User: The target is a VOC family protein from Pseudomonadota, or possibly one domain of it: MLDHVGIHTNQLPLMKGFYENALAPLGYEKIYEHEDGAGFGQNGEISLWIVSTGATGRGINIALQSEDRVGVVRFYNAAMAEGATSSGGPALRPQFHPDFFAAFVIDPDGNNLSAICRSPE
The starting design is a 93-residue minibinder: MSLYRKLQRKALRLRELAKQVSSPAVKREISDLWRQVLGAMFKVAIAKEAAIRVANGNGVLSPKEIDAMRDVLRLKRENGQDSSILERILRAQ

A model of the two together, with the target as the first chain:
Amino acid sequence: MLDHVGIHTNQLPLMKGFYENALAPLGYEKIYEHEDGAGFGQNGEISLWIVSTGATGRGINIALQSEDRVGVVRFYNAAMAEGATSSGGPALRPQFHPDFFAAFVIDPDGNNLSAICRSPE
Amino acid sequence: MSLYRKLQRKALRLRELAKQVSSPAVKREISDLWRQVLGAMFKVAIAKEAAIRVANGNGVLSPKEIDAMRDVLRLKRENGQDSSILERILRAQ
Repeated sequence: MLDHVGIHTNQLPLMKGFYENALAPLGYEKIYEHEDGAGFGQNGEISLWIVSTGATGRGINIALQSEDRVGVVRFYNAAMAEGATSSGGPALRPQFHPDFFAAFVIDPDGNNLSAICRSPE
Repeated sequence: MSLYRKLQRKALRLRELAKQVSSPAVKREISDLWRQVLGAMFKVAIAKEAAIRVANGNGVLSPKEIDAMRDVLRLKRENGQDSSILERILRAQ
């Protein structure tokens, strides 16, 4: 079981704002704020840390669950408004699963981020 | 249970306790404790990623990362958790 995911960045203000706004439609909130990082999670539980400890990872891929398809659309729109690069807009992708509805973006540091809903609608 | 999970549970309990208290002064005290626990979780996150990076030969520890590791070492000792990996890393610095 994962305790949390950590993302290291050299552009902390941009990444804090990006994740705060992009993940809000998925029920995430910024729970902890610090000059060197921020902690995000649902229902008071922090599961994602953005930190400015220097070295950045390459090829990080994060897939988050959305409760509904509207959350996936809102995630995509918020991420694009905050400067994401699209890797695939909100759409049904039945080749993975009959109800697989997802959007894929690249965050400001080049990490892959997606929201996925598997509910029938 | 890992140190991170213990701290997360404590933070959740403090958040719930704060909802049950009507006194503004007591609510502020609980909120201050809650923020301290979140800060400890932040230190654990920093120390964990730094330890993995150093173990993989990818750089040296920054002063902030050393401070976080020392804080986490103290927390691990206070909670009866294995601190030997952090001790070795800090000794090598």
Where does it sit?

Reply: Its three helices meet target strands bearing His8, Tyr32, His34, Ile46, Trp49 and Val51, along with loop residues including Asp3, His4, Asp36 and Thr53. Every structure and binding effect here is computed, not measured.

User: What happens with Phe42Ala and Lys64Ala in the binder?

Reply: The mutant ranks far lower, with no reliable placement on the target. In the baseline, the best design so far, Phe42 of helix 2 nestles among target Tyr32, His34, Asp36, Gly37, Trp49 and Val51, while Lys64 of helix 3 forms a salt bridge with target Asp36. Alanine can neither fill that largely aromatic patch nor supply the charge, so either substitution could contribute.

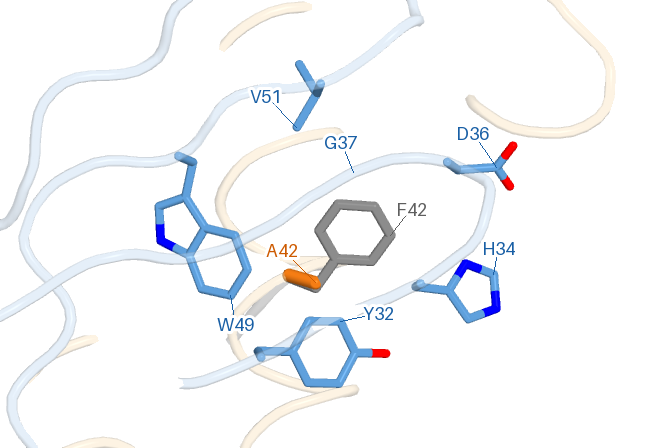
Phe42Ala beside target Tyr32, His34, Trp49 and Val51, with the old side chain gray, the new one orange and target residues blue. Here and below, any dashes link polar atoms that lie close in one sampled model; some don't hold up in repeat predictions, and the text doesn't count them.

User: How about Arg35His with Lys48Arg?

Reply: The pair is predicted to be neutral, so the baseline stays. On helix 2, His35 rests against target Tyr32, which the arginine only grazes. Arg48 keeps the positive charge and the salt bridge to target Asp3, and also reaches target His4. The extra contact brings no evident benefit.

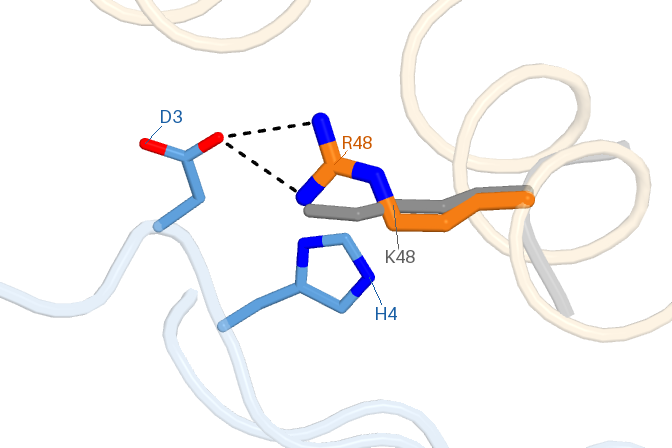
Lys48Arg with target Asp3 and His4.

User: And Lys48Arg paired with Phe42Asp?

Reply: That gives a large predicted loss, and the binder's position becomes uncertain. Since Arg48 is tolerated in the previous mutant, Asp42 is the likely cause. It puts a short, charged group where a ring meets target Tyr32 and Trp49, close to the like charge of target Asp36.

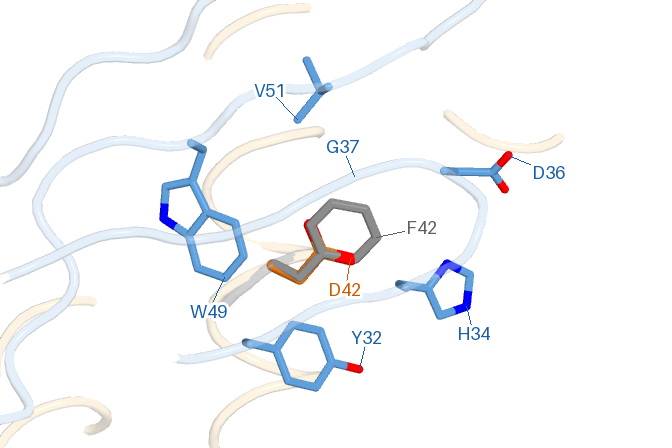
Phe42Asp with target Tyr32, His34, Asp36 and Trp49.

User: What do Trp34Tyr and Glu65His do?

Reply: They leave the ranking about level, and neither is kept. Tyr34 in helix 2 only brushes target Ile31, where the larger tryptophan packs, and His65 in helix 3 has less contact with target Thr53 than the glutamate. Both contacts appear dispensable.

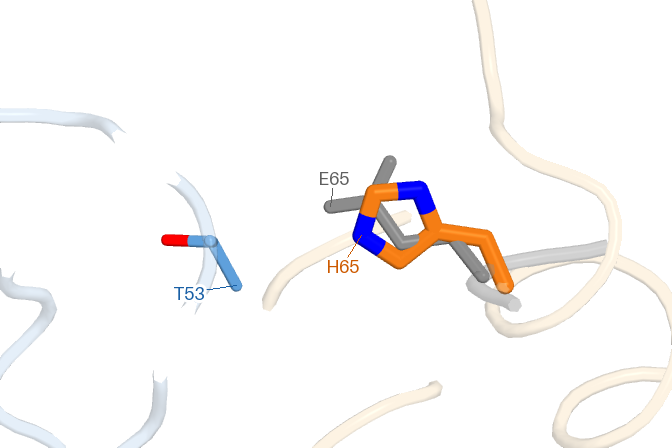
Glu65His with target Thr53.

User: What about Met41Arg with Phe42Glu?

Reply: This mutant underperforms badly in silico and has no dependable binding mode. These helix 2 neighbors both lie against target Trp49 in the baseline. Burying charges in place of nonpolar side chains is probably costly, though their separate effects are unknown.

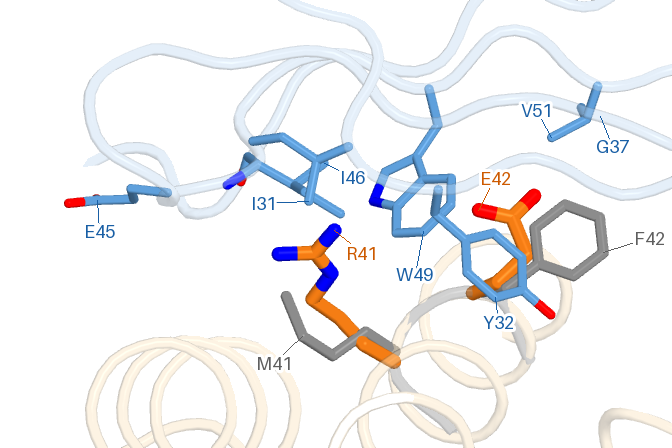
Phe42Glu and Met41Arg laid onto the baseline pose, with target Tyr32, Glu45, Ile46 and Trp49.

User: And Leu12Phe with Met41Phe?

Reply: Together they are predicted to be strongly deleterious, leaving the complex poorly defined. Leu12 in helix 1 sits against target Gly44 and Glu45, and Met41 against target Trp49. Both positions stay hydrophobic, so the trouble may be fitting a rigid ring into one or both spaces.

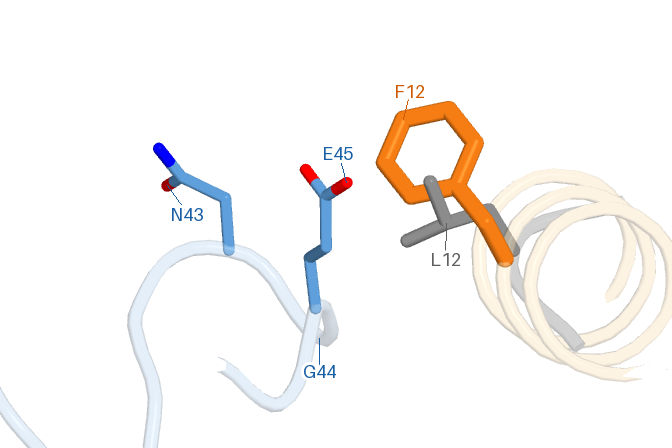
Leu12Phe with target Asn43, Gly44 and Glu45.

User: How do Gly39Ala and Glu49Gln fare?

Reply: They rank about the same as the baseline, which stands. Both are in helix 2. The new methyl group of Ala39 meets target Tyr32, which glycine hardly reaches. Gln49 lies against target His8 just as glutamate does, suggesting that a negative charge is not essential there.

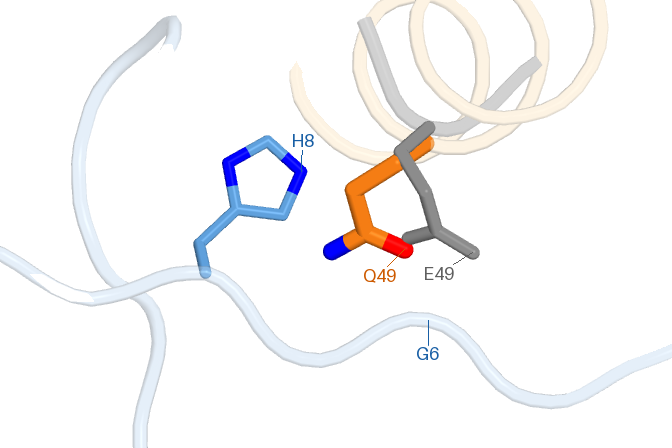
Glu49Gln with target Gly6 and His8.

User: What about Ile46Leu with Glu49Arg?

Reply: The mutant ranks lower and cannot be placed with confidence. In the baseline, the binder's Ile46, in helix 2, touches target Thr53, and its Glu49 touches target His8. A long, positive arginine may suit the histidine's surroundings poorly, but leucine's different branching could also matter.

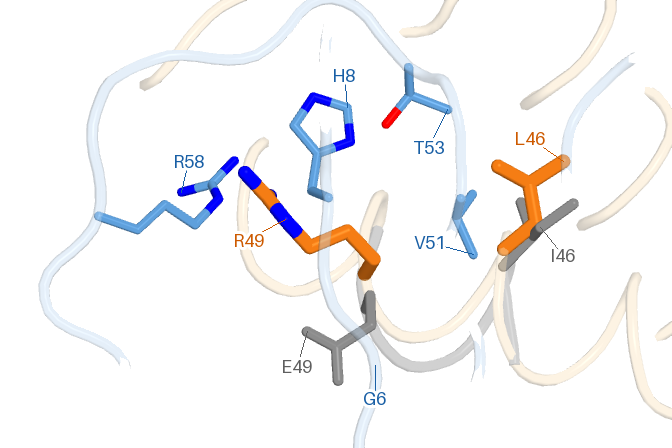
Glu49Arg and Ile46Leu with target His8, Val51, Thr53 and Arg58.

User: And Met41Leu with Arg53Tyr?

Reply: There is no clear predicted change, so neither carries forward. Leu41 keeps the contact with target Trp49 and adds target Ile46, so another aliphatic side chain seems acceptable. Tyr53 in helix 2 loses the arginine's faint contact with target Ala55. Elsewhere, binder Ser62 gains a hydrogen bond to the backbone of target Thr53, while binder Phe42 leaves target Val51.

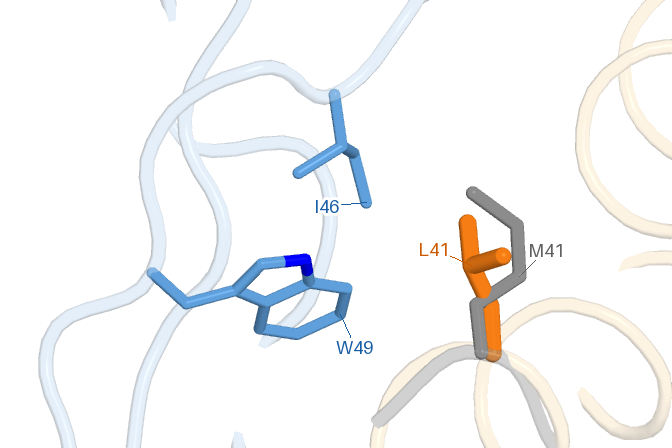
Met41Leu with target Ile46 and Trp49.

User: What comes of Arg15Ala with Lys64Ala?

Reply: A predicted loss, with no trustworthy pose. Arg15 in helix 1 normally forms a salt bridge with target Glu29, hydrogen-bonds to the backbone of target Asn43 and lies against target Gly44. Losing that side chain and the Lys64 bridge to target Asp36 may weaken the polar rim. The drop is milder than when Lys64Ala accompanies Phe42Ala, which again implicates Phe42.

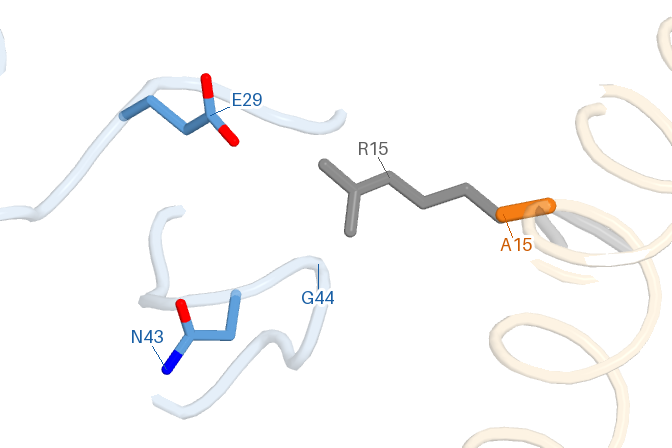
Arg15Ala with target Glu29, Asn43 and Gly44.

User: How about Ile46Met with Arg53Lys?

Reply: This mutant outperforms the baseline by a wide margin in silico and replaces it. Where the arginine only skims target Ala55, Lys53 packs against target Thr53 and Ala55 and hydrogen-bonds to the Thr53 backbone. Met46 gives up target Thr53 and lightly touches target Asp36 and Val51.

Binder Glu49 also gains target Gly6 and Val51, and binder Lys64 gains a salt bridge to target Glu35. Binder Leu38, Ala45 and Lys48 lose their contacts with target Ile31, His4 and Asp3, respectively. Helix 2 may be settling more favorably against the Thr53 loop, but neither substitution can take the credit alone.

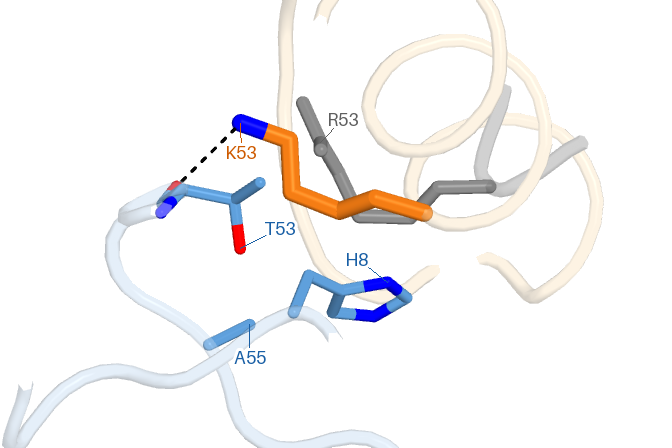
Arg53Lys with target His8, Thr53 and Ala55, the earlier binder overlaid on the mutant's pose.

User: What do Tyr4His and Gly39Phe do?

Reply: They are predicted to be beneficial, and both join the baseline. In helix 1, Tyr4 packs against target Asp3, His4 and Trp49, with hydrogen bonds to target Trp49 and the backbone of target Ile46. The binder's new His4, whose ring can both donate and accept, hydrogen-bonds to target Asp3, His4 and Trp49. Phe39 covers target Tyr32 and His34, far beyond glycine's reach.

Binder Met41 also picks up target Ile46, while binder Arg5 leaves target Asp3. The gain could come from the polar network, the added aromatic packing or both.

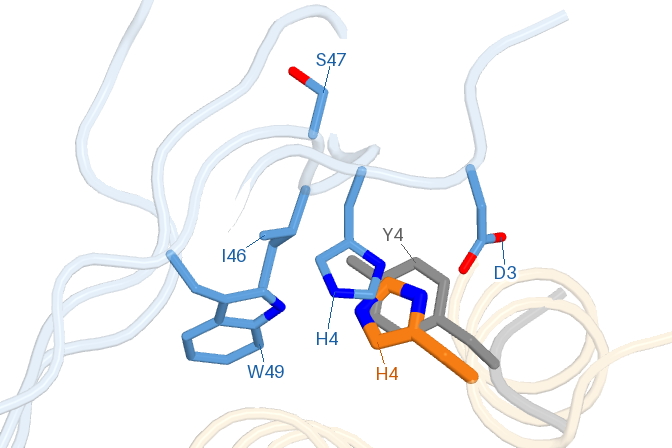
Tyr4His with target Asp3, His4, Ile46 and Trp49.

User: And Ser2Ala with Asn56Arg?

Reply: These rank lower than the baseline. Ala2, in the binder's opening loop, loses only a faint contact with target Asp3. Asn56 in helix 2 packs against target Arg58 and shares a backbone hydrogen bond with it, whereas Arg56 scarcely reaches it. Losing that fit may be the cost, perhaps worsened by like charges, and a new salt bridge from binder Arg5 to target Asp3 does not compensate.

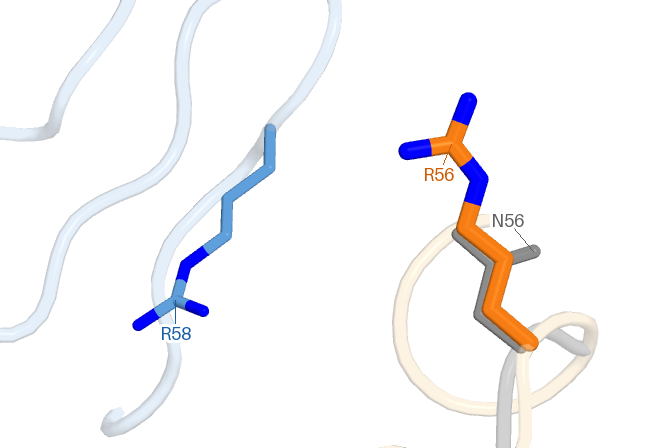
Asn56Arg with target Arg58.

User: What about His4Arg with Phe42Thr?

Reply: The predicted loss is large, and no convincing pose emerges. Arginine may be too long to reproduce the histidine's hydrogen bonds to target Asp3, His4 and Trp49, and threonine is probably too small for the patch around target Tyr32. Either could explain it.

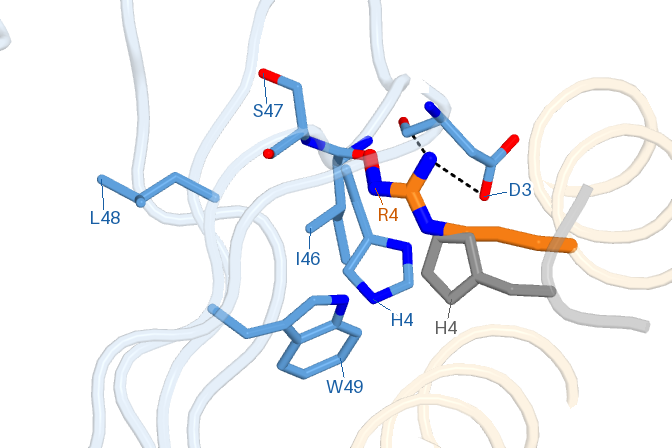
His4Arg with target Asp3, His4, Ile46 and Trp49.

User: How do Ala45Leu and Asn56Leu fare?

Reply: The mutant ranks far lower. Leu45 in helix 2 keeps alanine's contact with target Trp49 and adds target Val51, but Leu56 loses target Arg58. Binder His4 stops packing against target Asp3, binder Glu49 leaves target Gly6, and binder Lys53 loses its hydrogen bond to target Thr53. Extra bulk at 45 may wedge the helix outward, though losing Asn56 could also be responsible.

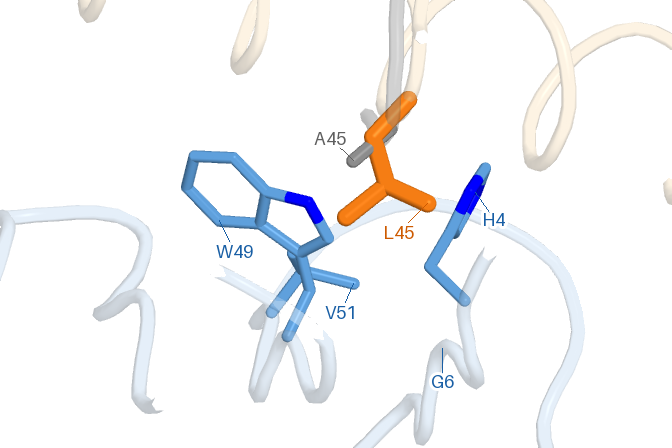
Ala45Leu with target His4, Gly6, Trp49 and Val51.

User: And His4Ala with Arg15Ser?

Reply: That pair is predicted to be highly deleterious, with the binder's placement unresolved. Alanine cannot make the histidine's side-chain hydrogen bonds, and serine is probably too short to reach target Asn43 and Gly44 as arginine does. Helix 1 plausibly loses its hold at both places.

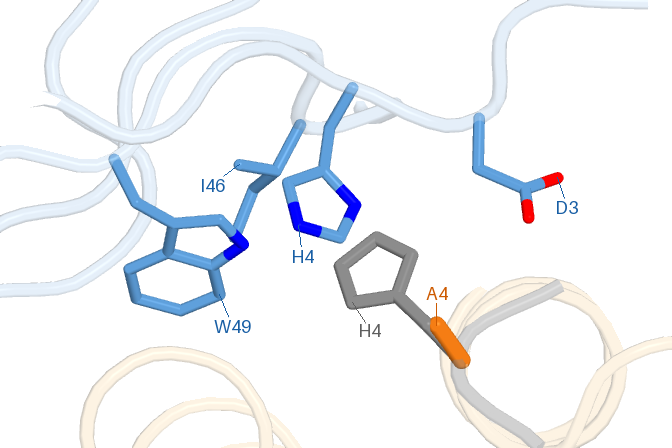
His4Ala with target Asp3, His4, Ile46 and Trp49.

User: What happens with His4Gln and Phe42Asn?

Reply: The mutant underperforms heavily in silico, and the modelled binder shifts to another site. Gln4 just brushes target Tyr76 and Asn77, while Asn42 hydrogen-bonds to target Asn77. With amides replacing both rings, the original contacts around target Trp49 are gone, and the new ones seem a poor substitute.

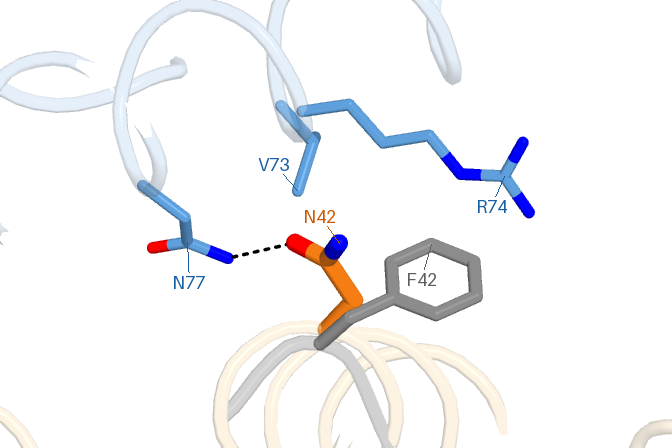
Phe42Asn with target Val73, Arg74 and Asn77, the baseline overlaid on the mutant's pose.

User: Which design is best overall?

Reply: The one carrying Tyr4His, Gly39Phe, Ile46Met and Arg53Lys. It ranks far higher than the start, and its interface is predicted with confidence.
Its sequence is: MSLHRKLQRKALRLRELAKQVSSPAVKREISDLWRQVLFAMFKVAMAKEAAIKVANGNGVLSPKEIDAMRDVLRLKRENGQDSSILERILRAQ

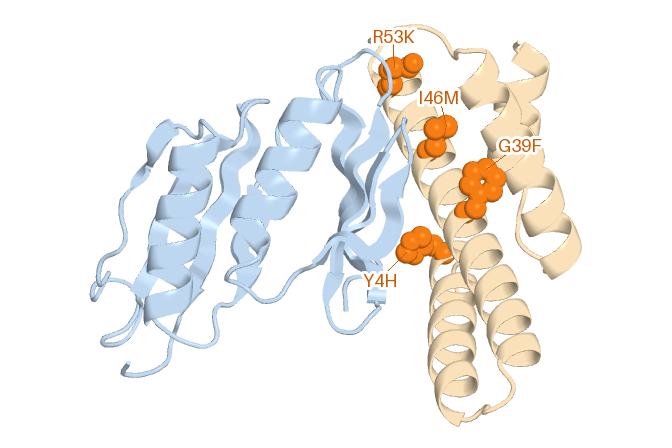
The final complex, with the target pale blue, the binder pale orange and side chains that differ from the start as orange spheres.

User: So what does this target want from a binder?

Reply: The predictions favor a nonpolar core on helix 2. Phe42 has the strongest support, since every mutant putting a small, polar or acidic residue there ranks far lower. Around it, they favor Phe39 over target Tyr32 and His34, methionine or leucine at 41, and a small Ala45 against target Trp49.

Around that core, the favored binder residues are mostly polar: His4 for target Asp3, His4 and Trp49; Arg15 for the backbone of target Asn43; glutamate or glutamine at 49 for target His8; Lys53, together with Met46, for the target's Thr53 region; Asn56 for target Arg58; and Lys64 for target Glu35 and Asp36.

The predictions argue against charges at 41 and 42, added bulk at 12, 41 and 45, arginine at 49, and replacing His4, Arg15 or Asn56. Because substitutions always come in pairs here, these preferences for individual positions remain inferences.